The binder covers a helical surface on the Hpt domain-containing protein from Palleronia sediminis, where exposed nonpolar side chains lie beside acidic and polar ones. It is a nanobody, numbered here sequentially along its chain, as is the target.

Target sequence: MVWSEGRTGPTTMLIDESRLSTLISDVGADSLGELLDIFERETGQKIASLAACPPERLSAAYHFVKGSAQNLGLAELAALCRQAEHDAARGVIPDAARVRDCFHASFAALRARCD

Starting nanobody: QVQLQESGGGLVQAGGSLRLSCAASGRTFRIAVMGWFRQAPGKEREFVAAINWVLGFTYDADSVKGRFAISRDNAKNTVYLQMNSLKPEDTAVYYCAAALRFTRGIRISDYDYWGQGTQVTVSS

Predicted complex (target, then binder):
Amino acid sequence: MVWSEGRTGPTTMLIDESRLSTLISDVGADSLGELLDIFERETGQKIASLAACPPERLSAAYHFVKGSAQNLGLAELAALCRQAEHDAARGVIPDAARVRDCFHASFAALRARCD
Amino acid sequence: QVQLQESGGGLVQAGGSLRLSCAASGRTFRIAVMGWFRQAPGKEREFVAAINWVLGFTYDADSVKGRFAISRDNAKNTVYLQMNSLKPEDTAVYYCAAALRFTRGIRISDYDYWGQGTQVTVSS
Repeated sequence: MVWSEGRTGPTTMLIDESRLSTLISDVGADSLGELLDIFERETGQKIASLAACPPERLSAAYHFVKGSAQNLGLAELAALCRQAEHDAARGVIPDAARVRDCFHASFAALRARCD
Repeated sequence: QVQLQESGGGLVQAGGSLRLSCAASGRTFRIAVMGWFRQAPGKEREFVAAINWVLGFTYDADSVKGRFAISRDNAKNTVYLQMNSLKPEDTAVYYCAAALRFTRGIRISDYDYWGQGTQVTVSS
């Protein structure tokens, strides 16, 4: 069970259902699992590197994760990364652990929806 | 189902730059990965660069890292290879390729469609 952001209920706010539906249609069910494997590896590595990332590069790093999340319809992760990108640009160190936790929860929910 | 047309090849002096283009047509929404490979006379075709068409992640061969950059223009269904600091050993026929499965795209066997190739010649 995953949660939606907007109504403290199920997963709709974690996952943008419209974007996910479009992605499944465009990519095809057969290829979606392969795409998710690549997303998990590349985006997960970027997230794992955030704690060691120099402050001047943080905004760009969160921008990368935001874009990846948007492409897969991970709405809550994208929103957290948008705020972190903005904060980093102002010299405020974002909470990388919160983004990491959201990534894992969001990806697990997405994977369950695509099995 | 997918047709690929390379352009931008030619003769350039060492140290120069060149930008290759590859326009995709047909059922382009099926494309998962685009890549560039090259083949010098008497040698095997080798990987140059690849881009994930959905996520935008890129991979570069070690021999071109820092000198070549792959990119995509979504509106034009076109992939590019910007080649800087060219060396005589970069002389080859460059091939654009498209894969229908999501992979890193570093192997020839990952690819389902190939362009005709464009010649790049780097003189000293």

All structures and effects described here are computed, with designs judged at their predicted interface, and nothing has been measured.

At the start, the binder's CDR2 loop lies across the target's Leu35, Ile38, Phe39, Glu42, Phe64, Ser68 and Leu72, while CDR3 meets Val27, Ser31, Glu34 and Leu35. Each step is compared with the reference, the best design so far. Substitutions are always in the binder.

Step 1 changes Leu55 to Val and Phe57 to Leu, both in CDR2, and is expected to hurt greatly. Leu55 packs against the target's Leu35, Phe39 and Leu72, and Phe57 against Ile38, Glu42, Phe64 and Ser68. The variant cannot be placed reliably. Both replacements are smaller and may leave gaps, but their effects cannot be separated here.

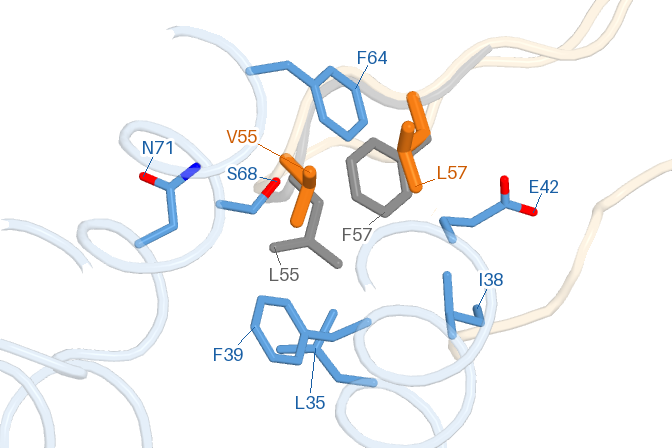
Leu55 to Val and Phe57 to Leu, overlaid on the reference pose near Leu35, Phe39 and Phe64, with old side chains gray, new ones orange and target residues blue. Each close-up shows one of several predicted models, with close polar atoms joined by dashes; the description keeps to bonds found in a majority of the models.

Step 2 combines Val54 to Leu, Phe57 to Ile and Asp112 to Gly, and performs about the same in silico. In CDR2, Leu54 keeps the contact with the target's Leu35 and adds packing and a backbone hydrogen bond to Asn71, while Ile57 retains only Glu42. Position 112, in CDR3, has no lasting contact either way. Gains may offset losses, or the ring at 57 may be dispensable. The reference stays.

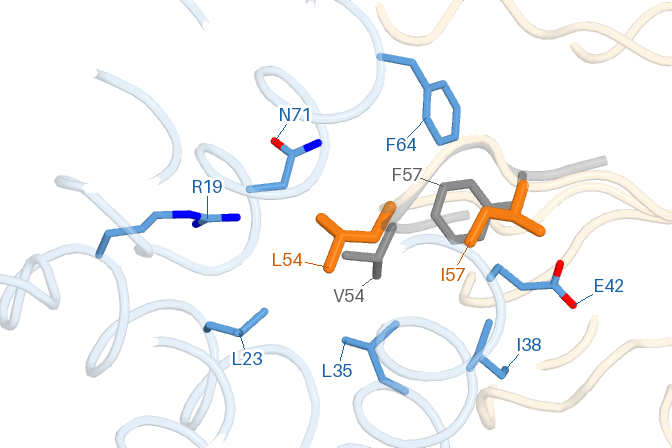
Val54 to Leu and Phe57 to Ile, with the target's Leu35, Glu42, Phe64 and Asn71.

In step 3, Phe29 to Ser, Val54 to Asp and Phe102 to Leu give a far inferior design by the score. No dependable pose emerges. Phe29, in CDR1, only grazes the target's Asp26, so the others are likelier causes. Asp54 would put a charge beside Leu35, and Leu102 removes the CDR3 ring that spans Val27, Ser31, Glu34 and Leu35.

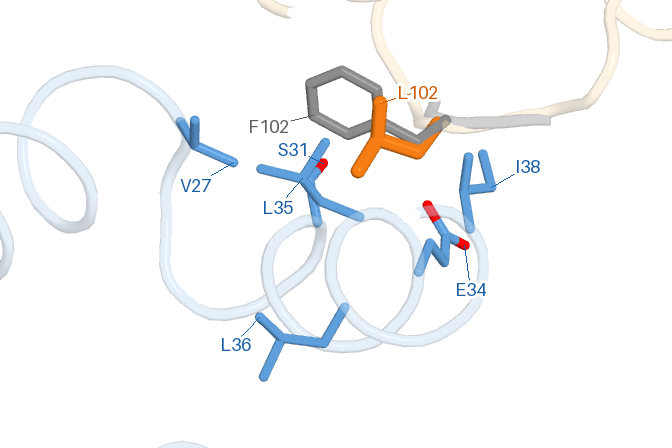
Phe102 to Leu, overlaid on the reference pose among Val27, Ser31, Glu34 and Leu35.

Step 4, Asn52 to Leu with Leu100 to Phe, outperforms the reference in silico. In CDR2, Asn52 only brushes the target's Leu35 and Ile38, whereas Leu52 packs against Ile38. Position 100, in CDR3, skims Ser31 before and after. Matching one nonpolar side chain to another is a plausible source of the gain, though neither substitution is tested alone. Both enter the reference.

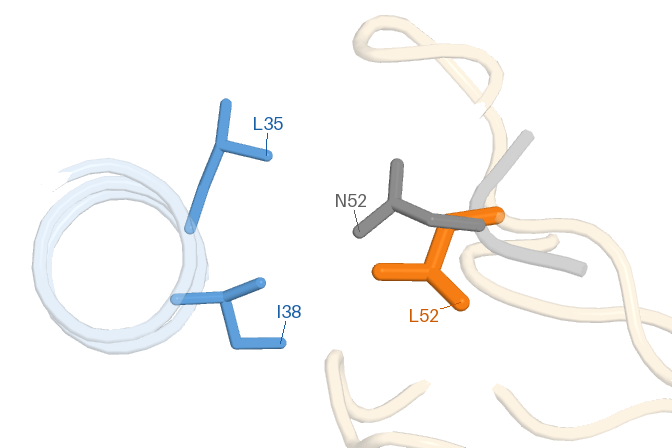
Asn52 to Leu beside the target's Leu35 and Ile38.

Val54 to Ile and Phe102 to Leu make up step 5, which underperforms badly in silico. In the reference, Val54 now touches the target's Leu23 and Leu35 and bonds through its backbone to Asn71, and Phe102 still spans Val27 to Leu35. The variant's placement is uncertain. Leu102 is shared with step 3, hinting that leucine cannot cover the same area as the flat ring.

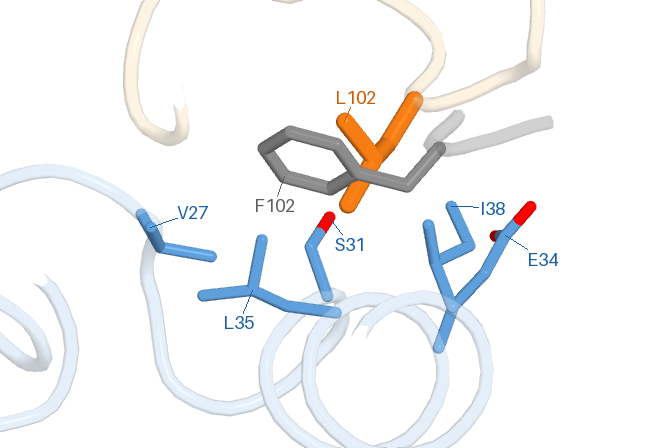
Phe102 to Leu, with the target's Val27, Ser31, Glu34 and Leu35.

Step 6 pairs Leu55 to Val with Arg101 to Lys and is much inferior by the score. Arg101, in CDR3, forms a salt bridge with the target's Glu34, which lysine could in principle preserve. As in step 1, however, no reliable pose is found. Valine may be too short to reach Phe39 and Leu72.

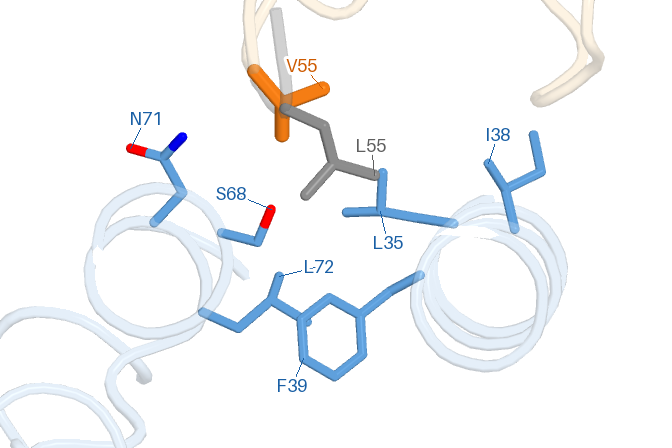
Leu55 to Val, overlaid on the reference pose near Leu35, Phe39 and Leu72.

Step 7 changes Phe29 to Gln and Val54 to Ile, and is expected to help. Gln29 grazes the target's Asp26 just as phenylalanine does. The slightly larger Ile54 keeps Leu35 and the backbone bond to Asn71, and packs on Val27 in place of Leu23. Credit cannot be divided, but Ile54 is evidently acceptable, which points further to Leu102 as the trouble in step 5. Both substitutions are carried forward.

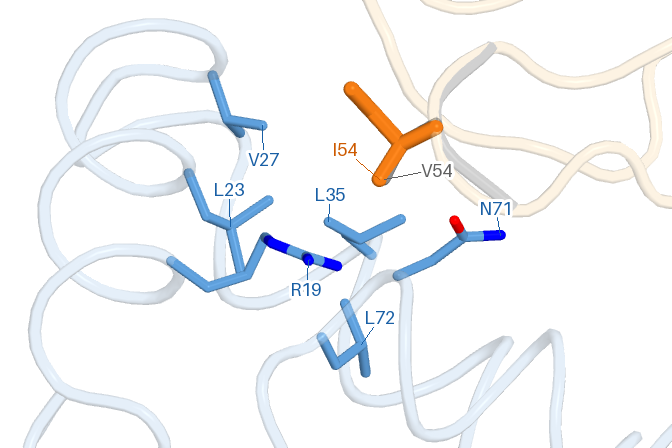
Val54 to Ile among the target's Leu23, Val27, Leu35 and Asn71.

With Ala32 to Gly and Phe57 to Asn, step 8 is about level by the score. Position 32, in CDR1, makes no steady contact. Asn57 trades the ring's broad packing for a hydrogen bond to the target's Glu42, and Ile54 loses Val27. An amide suits a carboxylate neighbour, and the bond may make up for the lost packing. The reference is unchanged.

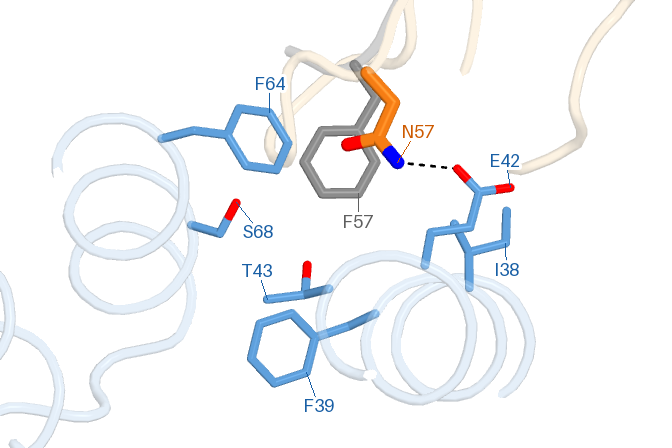
Phe57 to Asn, with the target's Ile38, Glu42, Phe64 and Ser68.

Step 9, Leu55 to Thr with Thr103 to Ala, is expected to hurt severely. Thr103, in CDR3, makes only glancing contact with the target's Ile38, whereas Leu55 now nestles among Leu35, Ile38, Phe39 and Leu72. The pose becomes unreliable, probably because threonine is short and brings a hydroxyl into this nonpolar site.

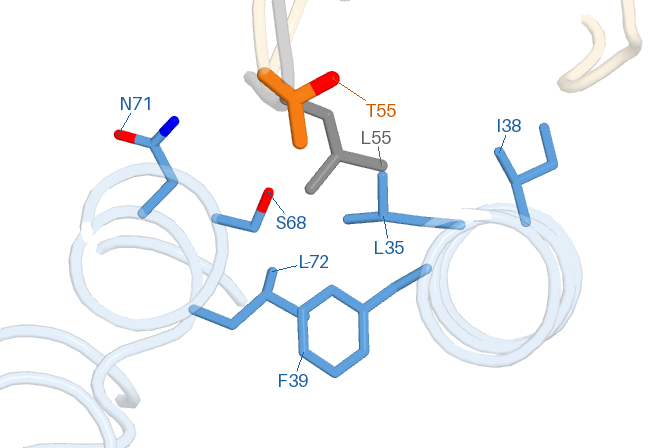
Leu55 to Thr, overlaid on the reference pose near Leu35, Ile38, Phe39 and Leu72.

In step 10, Leu55 to Tyr and Arg101 to Gly underperform by a wide margin in silico. Again the binder has no trustworthy placement. Tyrosine may be too bulky for the space beside the target's Phe39 and Leu72, but glycine also removes the charge that pairs with Glu34, so either could be responsible.

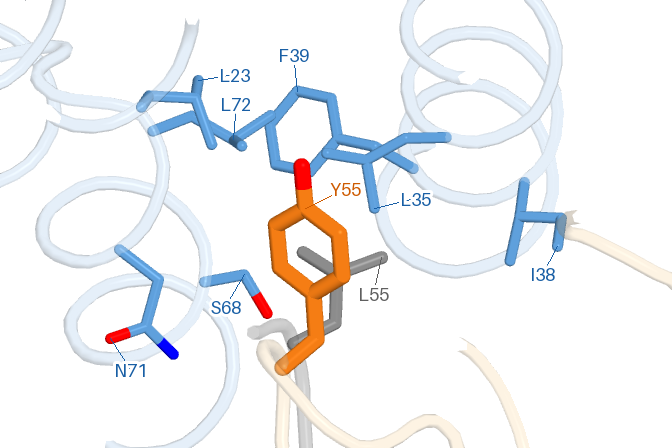
Leu55 to Tyr, overlaid on the reference pose near Leu35, Phe39 and Leu72.

Step 11 brings Leu55 to Asn, Phe102 to Met and Thr103 to Phe, and is far inferior by the score. There is no settled pose to inspect. Asparagine is close to leucine in size but polar, and flexible methionine lacks the ring that covers the target's Val27 and Leu35. The added bulk near Ile38 may also contribute.

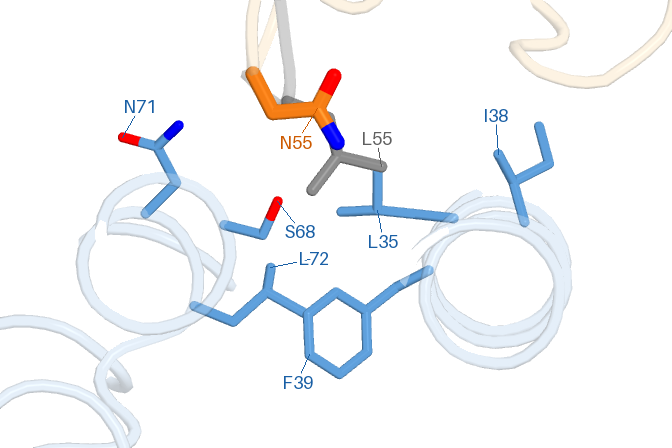
Leu55 to Asn, overlaid on the reference pose near Leu35, Ile38 and Phe39.

Step 12 changes Leu55 to Glu, Phe57 to Tyr and Tyr59 to His, all in CDR2, and is expected to hurt heavily. The model cannot position this variant with confidence. Burying glutamate among the target's nonpolar residues would be costly, and histidine may not reproduce the packing and hydrogen bond that Tyr59 offers Glu42.

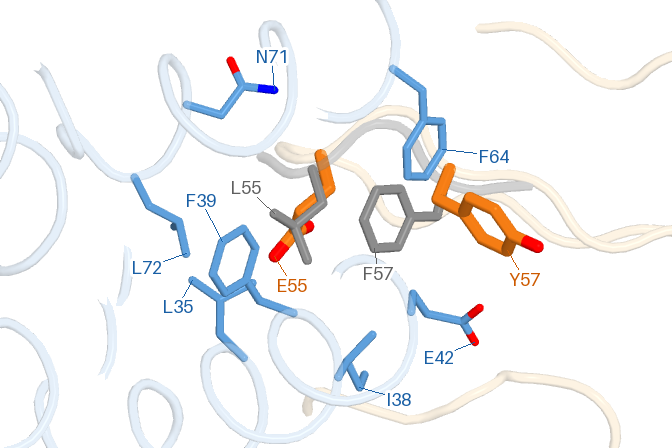
Leu55 to Glu and Phe57 to Tyr, overlaid on the reference pose near Phe39, Glu42 and Phe64.

Arg30 to Ser and Arg101 to Tyr, in step 13, greatly underperform in silico. Arg30, in CDR1, hydrogen-bonds to the backbone of the target's Val27, and Arg101 pairs with Glu34. Without them no reliable pose remains. Long, positive side chains plausibly suit this acidic edge, though which arginine matters more is unresolved.

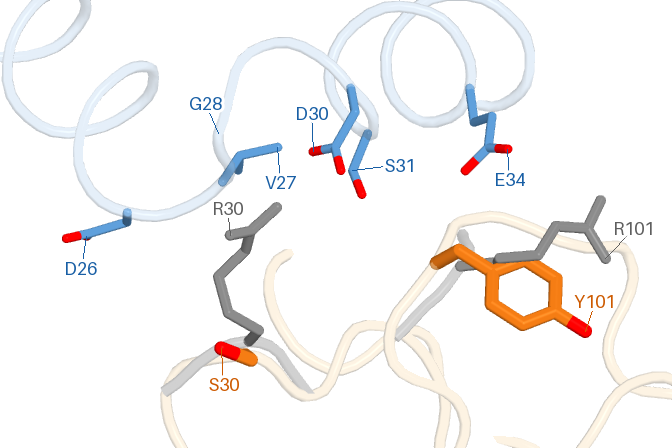
Arg30 to Ser and Arg101 to Tyr, overlaid on the reference pose near Val27, Asp30 and Glu34.

Step 14 tries Ile54 to Phe with Tyr59 to Asn and is much inferior by the score. Phe54 packs on the target's Asp26, Val27 and Leu35 but lacks the backbone bond to Asn71, and Asn59 loses hold of Glu42. Although Phe102 gains Ile38, both its backbone bond and the Arg101 salt bridge to Glu34 disappear. The added packing apparently cannot repay these polar losses.

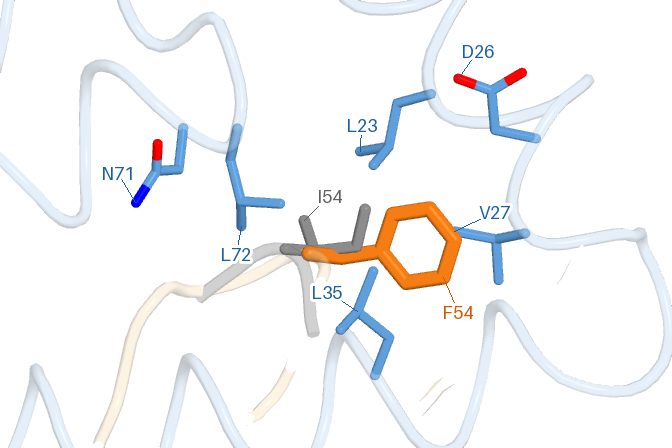
Ile54 to Phe, with the target's Asp26, Val27, Leu35 and Asn71.

Step 15, Leu52 to Ile with Tyr59 to Val, is expected to hurt considerably. Ile52 still packs on the target's Ile38, but Val59 leaves Glu42, and Phe102 again loses its backbone bond to Glu34. Together with step 14, this suggests that the long reach and hydroxyl of Tyr59 help hold the whole binder in position.

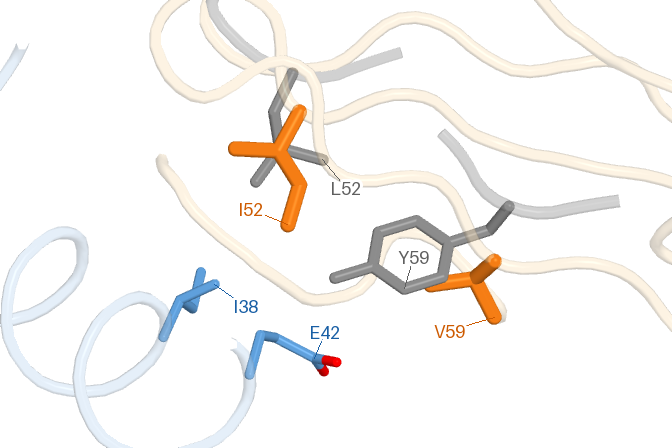
Leu52 to Ile and Tyr59 to Val beside the target's Ile38 and Glu42.

Step 16 combines Ala32 to Gly, Gly56 to Ser and Phe57 to Asn, and is superior by the score. As in step 8, Gly32 makes no steady contact, Asn57 bonds to the target's Glu42 and Ile54 loses Val27. Ser56 is the only difference from that variant, so it earns the credit in this setting. It merely brushes Phe64, while Leu55 gains Ser68. Serine may stiffen CDR2, but the contacts alone explain little. All three substitutions are kept.

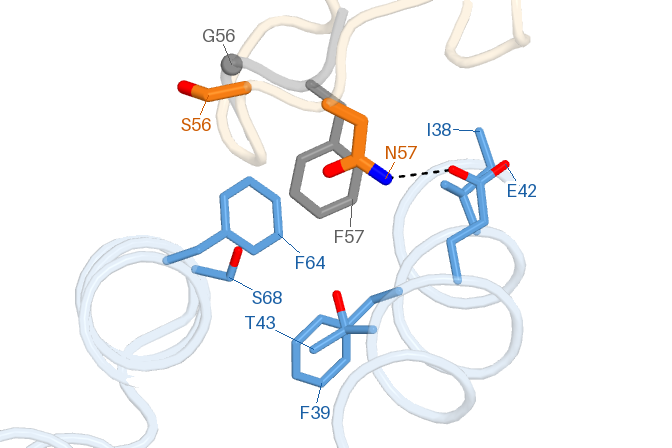
Gly56 to Ser and Phe57 to Asn, with the target's Glu42, Phe64 and Ser68.

This design is the best overall, with a confidently predicted interface, and it far outperforms the start in silico. It carries Gln29, Gly32, Leu52, Ile54, Ser56, Asn57 and Phe100.

Final nanobody: QVQLQESGGGLVQAGGSLRLSCAASGRTQRIGVMGWFRQAPGKEREFVAAILWILSNTYDADSVKGRFAISRDNAKNTVYLQMNSLKPEDTAVYYCAAAFRFTRGIRISDYDYWGQGTQVTVSS

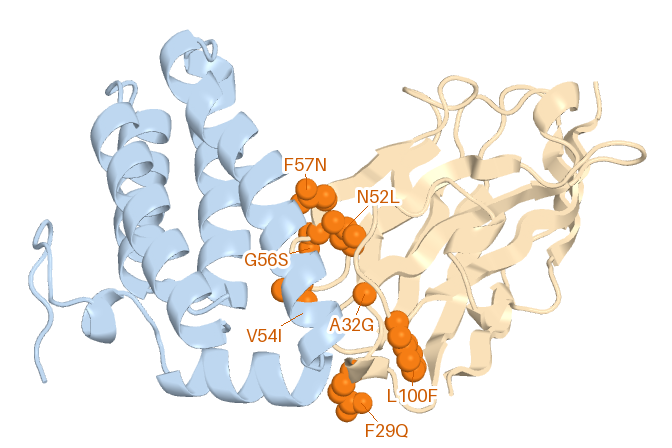
The final complex, with the target pale blue, the binder pale orange and side chains that differ from the start as orange spheres.

The predictions favor a closely fitted nonpolar centre around the target's Leu35. The binder's Leu55 sits among Leu35, Ile38, Phe39, Ser68 and Leu72, and the ring of Phe102 covers Val27, Ser31, Glu34 and Leu35. Every variant replacing either fares much worse, although always with other substitutions present. Beside them, the favored choices are leucine at 52, against Ile38, and a medium aliphatic side chain at 54, against Leu23 and Leu35.

Around this centre, the predictions favor hydrogen bonds: Tyr59 and Asn57 to the target's Glu42, Arg30 to the Val27 backbone, and the backbones of Ile54, Phe100 and Phe102 to Asn71, Ser31 and Glu34 respectively. Arg101 is prudent to keep, though its salt bridge is not among the final contacts. Position 57 needs no ring, and with asparagine there, serine is preferred to glycine at 56. The changes to avoid are shorter, polar or aromatic residues at 55, loss of the ring at 102, a shorter side chain at 59, and probably an acidic or bulky residue at 54.